# Minibinder variants against D-ribose pyranase

The target was D-ribose pyranase from Thermotoga petrophila.

Target sequence: MKRVGILNSTISEMVANMGHTDMLAIVDMGFPIPDGAKKVDLVVDKGKPGLLEVVEVILKELEVEKIILAEEMNEKNPETRDLLINLVGKNNSNVKIEFVPHEEFKKISRTSKGFVRTGADRPYSNVILVSGVIF

Starting binder sequence: GPPFRFTFTYNIGNPENREEMKKDFKEYLKRLRKKGKLSKKEKKIIKSYYKFYKRLLKEGEELEKQ

All structures and effects on binding were computed, not measured, and each outcome reflects how a model judged the predicted interface.

## Round 1: R5Y

With R5Y, the binder was predicted to bind far more weakly than the starting design, which remained the current lead. Arg5, in the loop before the binder's strand, had formed a salt bridge with target Glu98. Tyrosine cannot supply that charge, which may have mattered, but the variant had no reliable placement on the target to inspect.

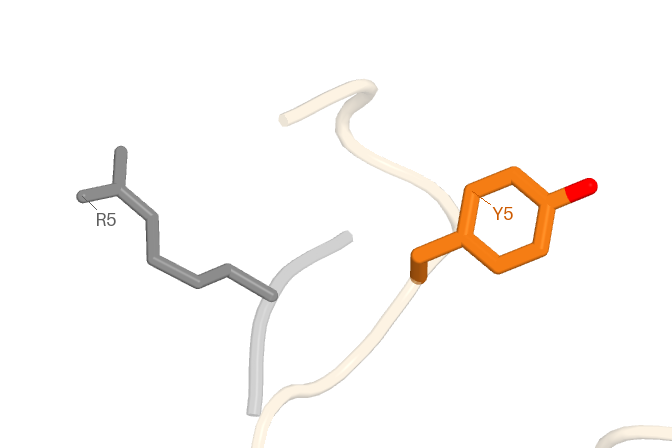
R5Y with the old binder overlaid on the new pose, old side chain gray and new orange; target residues, blue in close-ups, are too distant to appear. In every panel, a dashed line is a polar contact in that particular model; the text goes by what most predictions agree on, which may be fewer bonds.

## Round 2: S48N

S48N left predicted binding about the same and was not kept. In the binder's second helix, serine and asparagine both rested against target Asn74 and Glu75, suggesting that either small polar side chain suited this spot. Binder Lys44 gained a salt bridge to target Glu75 but also approached the like-charged target Lys76.

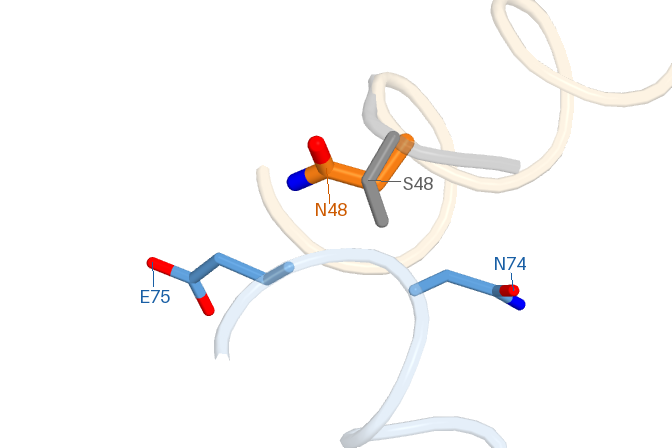
S48N beside target Asn74 and Glu75.

## Round 3: Y10Q+Y49R

Y10Q+Y49R was predicted to bind more weakly than the current lead. Binder Tyr10, just past the strand, had lain against target Ile85, Asn86, Gly89 and Ser93 and hydrogen-bonded to Asn86. Glutamine kept the backbone bond to target Val95 but touched only Gly89, Val95 and Ile97.

In the binder's second helix, Arg49 made a salt bridge to target Glu71, replacing tyrosine's hydrogen bond to it and its packing against Glu71 and Phe99. Losing either ring could have been responsible.

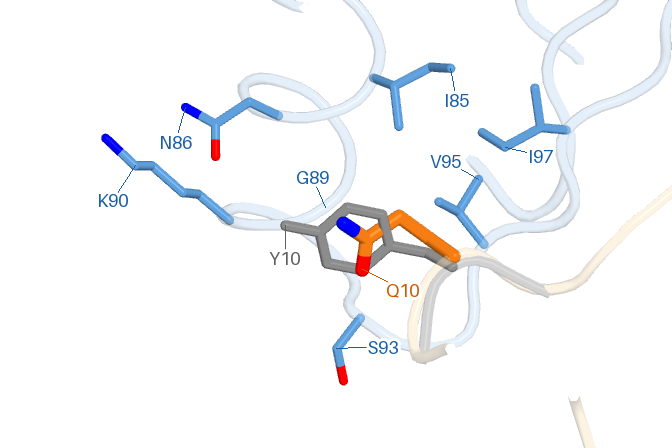
Y10Q among target Ile85, Asn86, Gly89, Lys90, Ser93, Val95 and Ile97.

## Round 4: T7V+F52E

Far weaker binding was predicted for T7V+F52E, and no dependable complex emerged. Thr7 in the binder's strand had touched target Lys96 and made a hydrogen bond to Glu98 that valine's side chain cannot form. Phe52 in the second helix had leaned on target Arg81 and Phe99, where burying a glutamate could be costly. The two effects could not be separated.

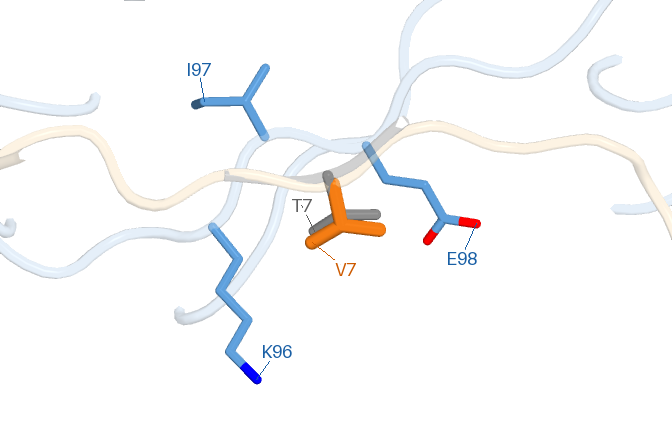
T7V with target Lys96, Ile97 and Glu98.

## Round 5: R5K+F8Y

The R5K+F8Y variant was predicted to bind about as tightly as the current lead and was set aside. Binder Lys5 preserved the salt bridge with target Glu98 and also packed against it. In the strand, Tyr8 retained phenylalanine's backbone bond and packing with target Ile97. Elsewhere, target Glu71 exchanged its hydrogen bond with binder Tyr49 for one with binder Tyr28.

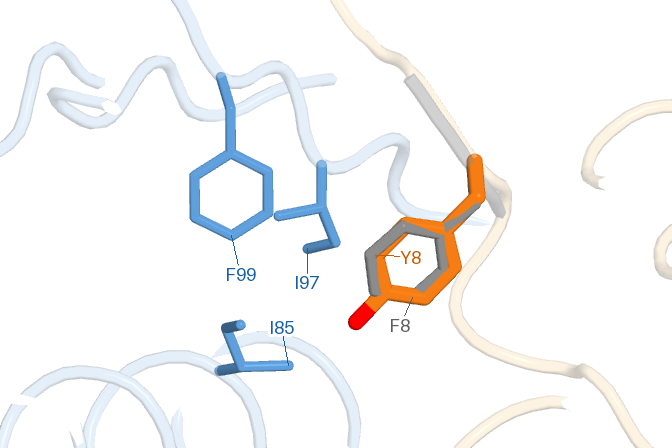
F8Y near target Ile85, Ile97 and Phe99.

## Round 6: N11H+K44R

Together, N11H+K44R gave a design predicted to bind far more weakly. Binder Asn11, in the loop after the strand, had met target Ser93 through packing and a backbone bond, while Lys44 in the second helix had touched target Glu75. The new binding position was too uncertain to show which edit did the damage.

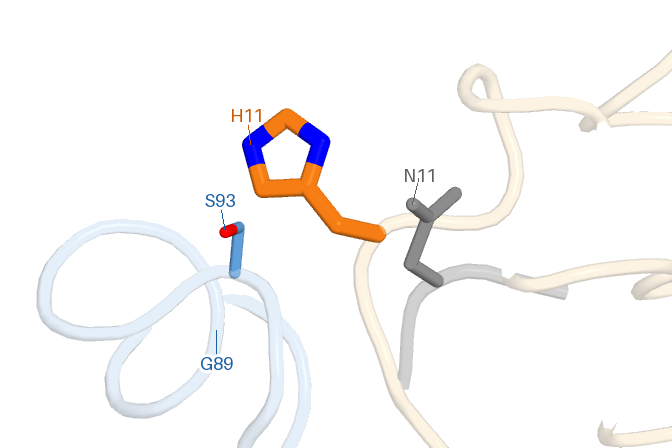
N11H next to target Gly89 and Ser93.

## Round 7: F6M+T9I

Predicted binding fell sharply with F6M+T9I, both in the binder's strand. Met6 kept the backbone bond to target Phe99. Ile9 still touched target Asn94 but, lacking a hydroxyl, lost threonine's hydrogen bond to target Lys96. Between them, binder Thr7 let go of target Glu98, and Phe8 stopped packing against target Ile97. The strand may have seated less well, despite new contacts from the preceding loop.

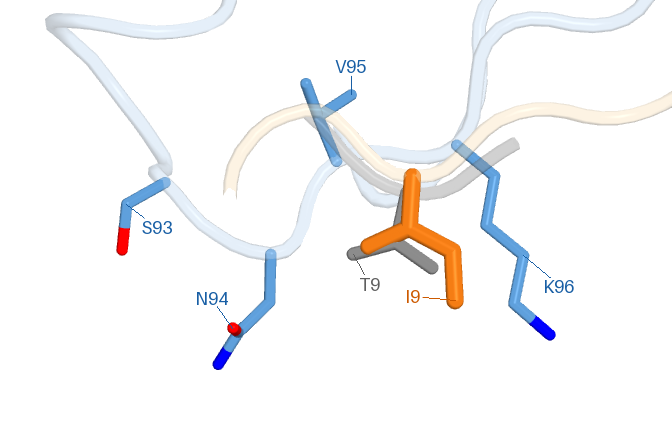
T9I alongside target Ser93, Asn94, Val95 and Lys96.

## Round 8: Y10V+F52L

Y10V+F52L was predicted to bind much more weakly and could not be placed with confidence. Both edits replaced a ring with a smaller aliphatic group. Binder Tyr10 had covered the target surface around Ile85 and Gly89, and Phe52 had reached target Arg81 and Phe99. Hydrophobic character alone was perhaps insufficient at one or both sites.

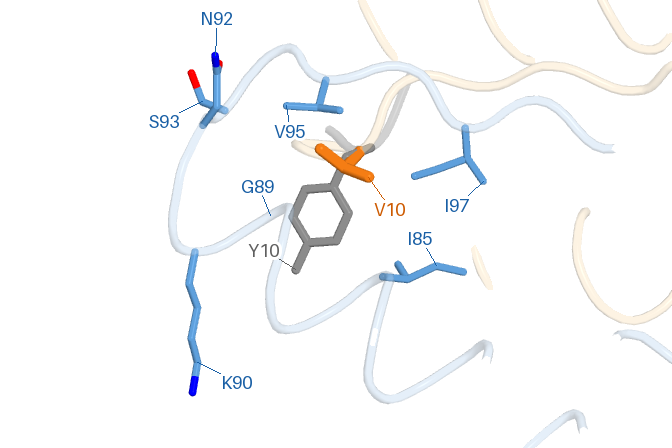
Y10V with target Ile85, Gly89, Lys90, Asn92, Ser93, Val95 and Ile97.

## Round 9: K44N

K44N made little difference to predicted binding, so the starting design remained the current lead. The shorter asparagine only grazed target Glu75, against which binder Lys44 had packed. That contact seemed dispensable, although gains elsewhere, including a salt bridge from binder Arg5 to target Glu104, may have masked its loss.

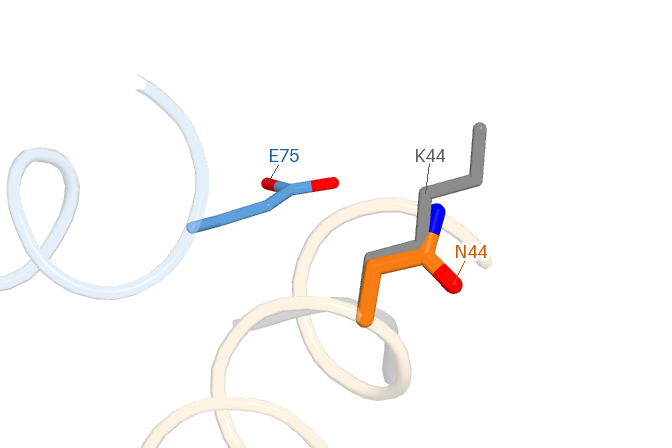
K44N opposite target Glu75.

## Round 10: R5K+K44R

R5K+K44R was predicted to bind slightly more tightly and became the current lead. Binder Lys5 held the salt bridge to target Glu98 and added packing. Binder Arg44 added a salt bridge to target Glu75, though it sat near the positive target Lys76. Target Glu72 also gained a salt bridge from binder Lys41 and packing from Ile45. Better pairing with this acidic patch plausibly helped, but neither edit was tested alone.

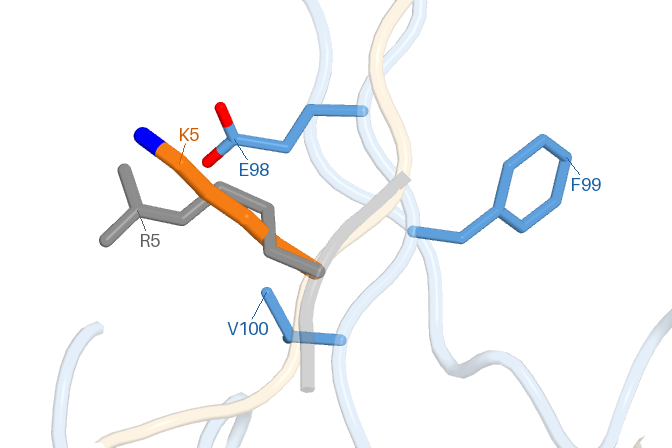
R5K beside target Glu98, Phe99 and Val100.

## Round 11: F8Y

Added to the new lead, F8Y yielded far weaker predicted binding and no trustworthy pose. Binder Phe8 had packed against target Ile97, a nonpolar neighbor that might disfavor a hydroxyl. Yet the same edit had been tolerated in round 5, and the contacts did not explain the difference.

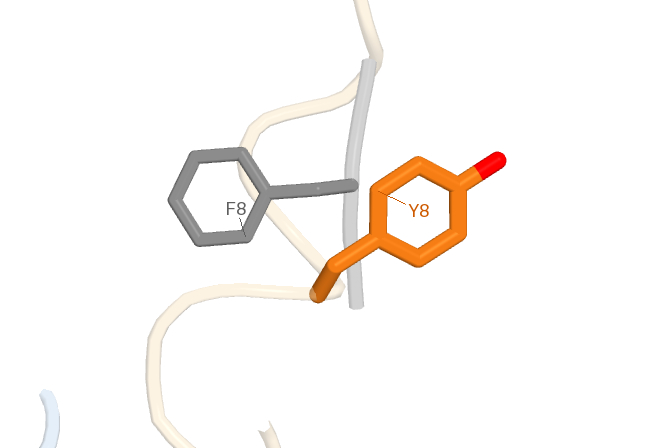
F8Y with the old binder overlaid on the new pose and no target residue near enough to draw.

## Round 12: T9N+L32Y

With T9N+L32Y, predicted binding was essentially unchanged, and neither edit was carried forward. Binder Asn9 still packed against target Asn94 and hydrogen-bonded to its backbone, replacing threonine's bond to target Lys96. In the binder's first helix, Leu32 had made no steady target contact, whereas the longer, polar Tyr32 hydrogen-bonded to target Glu71. Binder Tyr28 also bonded to that glutamate, while Tyr10 lost its bond to target Asn86.

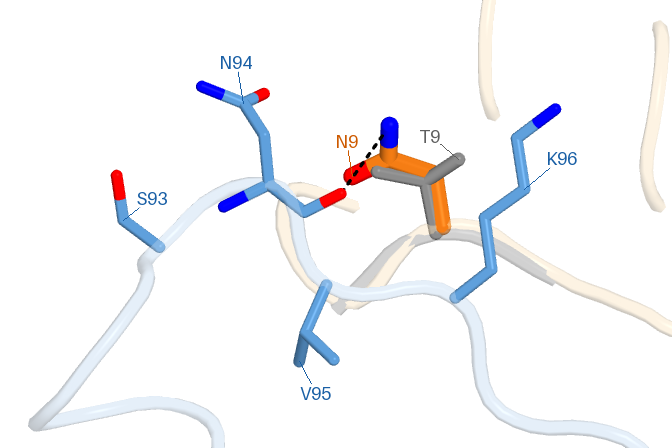
T9N with target Ser93, Asn94, Val95 and Lys96.

## Round 13: T9N

With T9N alone, the binder was predicted to bind far more weakly, and its position on the target was unresolved. Losing the bond from binder Thr9 to target Lys96 may have contributed, as may asparagine's lower preference for strands. Comparison with round 12 suggested that L32Y had compensated for a harmful edit.

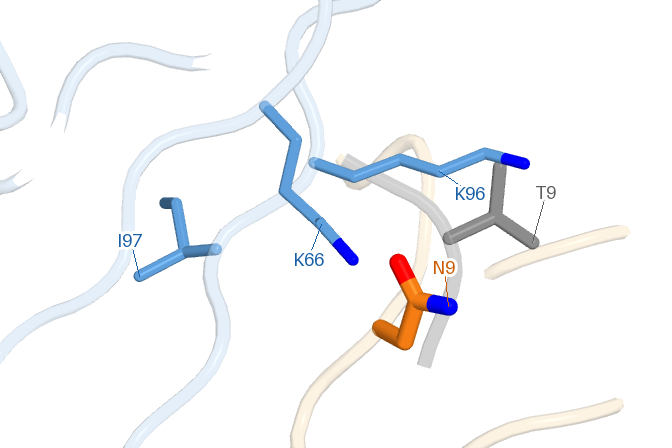
T9N with the old binder overlaid on the new pose, showing target Lys66, Lys96 and Ile97.

## Round 14: I45H

A slight weakening of binding was predicted for I45H. In the binder's second helix, histidine kept isoleucine's packing against target Glu71 and Glu72 and added a hydrogen bond to Glu71. However, binder Lys41 lost its salt bridge to target Glu72, and Ser48 its packing with target Asn74. The new bond apparently did not repay the disturbance around it.

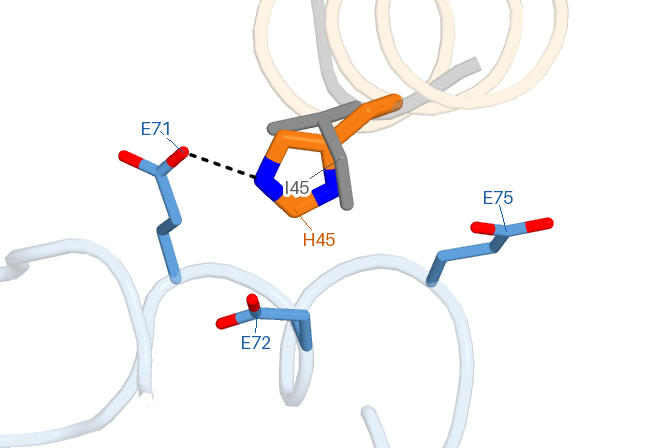
I45H among target Glu71, Glu72 and Glu75.

## Round 15: K5F

K5F was predicted to bind far more weakly than the current lead. Binder Phe5 lay against target Glu98 and Val100 but could not reproduce lysine's salt bridge, and binder Thr7 lost its hydrogen bond to the same glutamate. As in round 1, an uncharged ring seemed a poor partner for this acidic site.

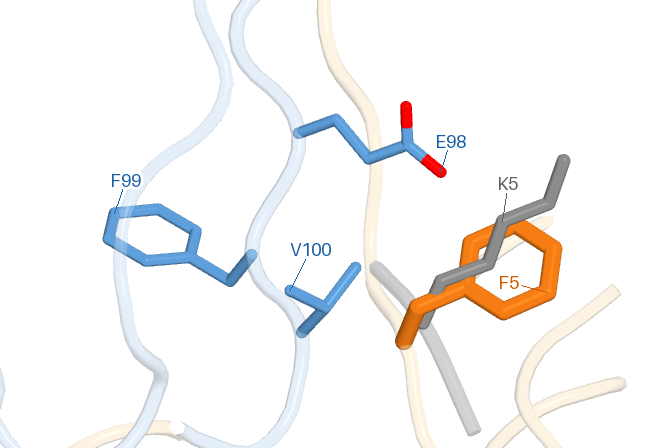
K5F near target Glu98, Phe99 and Val100.

## Round 16: F4P

The F4P variant was predicted to bind more tightly and took over as the current lead. In the binder's opening loop, Phe4 had only brushed target Phe99, Val100 and Pro101, and proline itself scarcely reached Pro101. Neighboring binder Pro3, however, now packed against that target proline. Proline restricts backbone motion, so the gain may have come from a better-positioned loop.

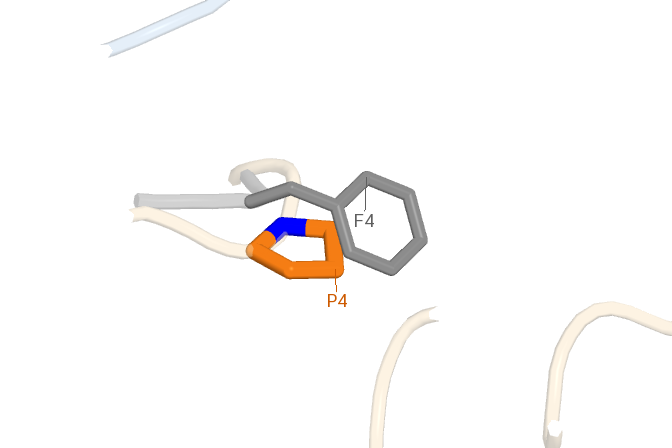
F4P, with no target residue close enough to be shown.

## Round 17: K5I

K5I weakened predicted binding and was dropped. Like phenylalanine, binder Ile5 touched target Glu98 and Val100 without a salt bridge. Along the binder's strand, the hydrogen bonds from Thr7 to target Glu98 and from Thr9 to target Lys96 also disappeared. Nonpolar packing again appeared unable to stand in for a positive side chain.

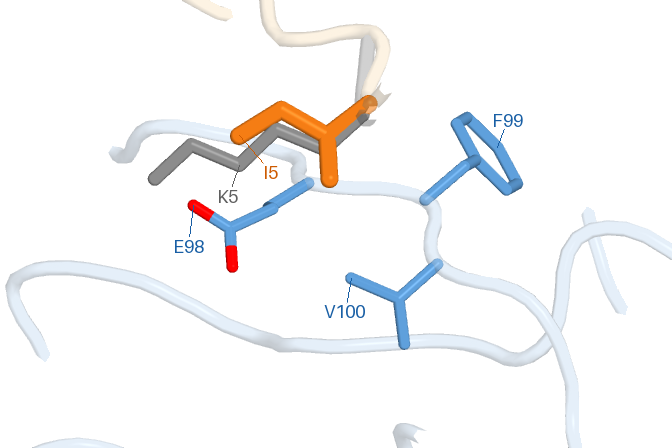
K5I alongside target Glu98, Phe99 and Val100.

## Round 18: Y49T

Slightly tighter binding was predicted for Y49T, making it the current lead. In the binder's second helix, threonine gave up the ring's contact with target Phe99, but kept the packing and hydrogen bond with Glu71 and added a bond to Asn74. Binder Phe6 now packed against target Phe99, perhaps making up for the ring. Binder Lys5 gained contact with target Val100 and lost its Glu98 salt bridge, so that bridge was not indispensable.

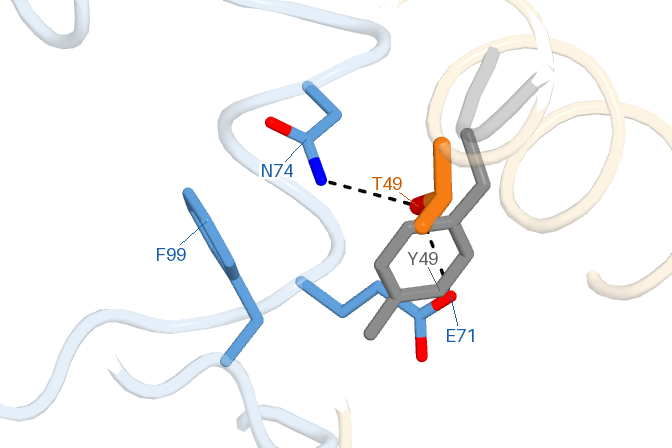
Y49T with target Glu71, Asn74 and Phe99.

## Round 19: F8Y

On this background, F8Y was predicted to bind about as tightly as the current lead and was not adopted. Binder Tyr8 preserved the backbone bond and packing with target Ile97, and binder Glu20 gained a salt bridge to target Lys96. Tolerance of the hydroxyl seemed to depend on the rest of the binder.

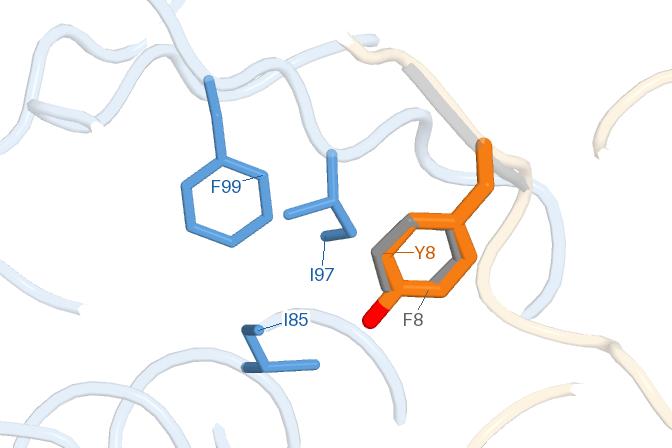
F8Y beside target Ile85, Ile97 and Phe99.

## Combined edits: F4P+R5K+K44R+Y49T

The best design was the round 18 variant, carrying F4P+R5K+K44R+Y49T. It was predicted to bind far more tightly than the starting design, with a confidently modelled interface.

Final binder sequence: GPPPKFTFTYNIGNPENREEMKKDFKEYLKRLRKKGKLSKKEKRIIKSTYKFYKRLLKEGEELEKQ

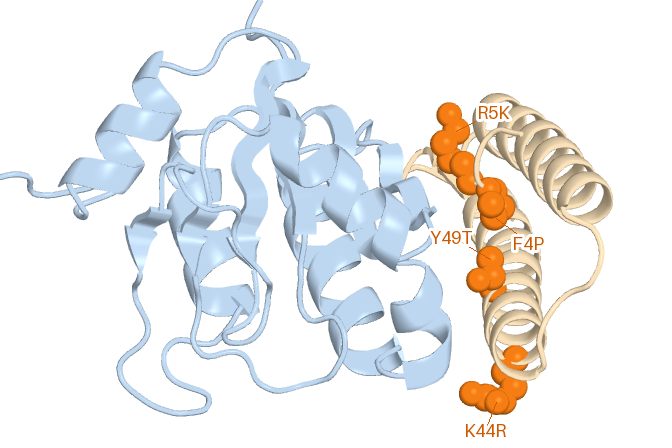
The final complex, with the target pale blue, the binder pale orange and side chains that differ from the start as orange spheres.

## What the predictions favored

The modelled interface rested on strand pairing, with the backbones of binder Phe6, Phe8, Tyr10 and Asn11 bonded to target Phe99, Ile97, Val95 and Ser93. The predictions favored keeping threonine at binder positions 7 and 9, which bonded to target Glu98 and Lys96. Ahead of the strand, they favored proline at position 4 and lysine or arginine at position 5.

The binder's second helix covered the acidic target patch of Glu71, Glu72 and Glu75. Isoleucine was slightly preferred to histidine at binder position 45, and threonine to tyrosine at 49. Position 48 accepted serine or asparagine, and Arg44 was favored in combination with Lys5. Binder Arg55, never edited, paired with target Asp82. The rings of binder Tyr10 and Phe52, both against target Ile85 in the final complex, appeared worth keeping, although they, like Thr7, were only changed alongside other edits.

The predictions argued against aromatic or aliphatic residues at binder position 5, against replacing Thr9 without a compensating contact, and against tyrosine at position 8, which was neutral at best and once strongly unfavorable.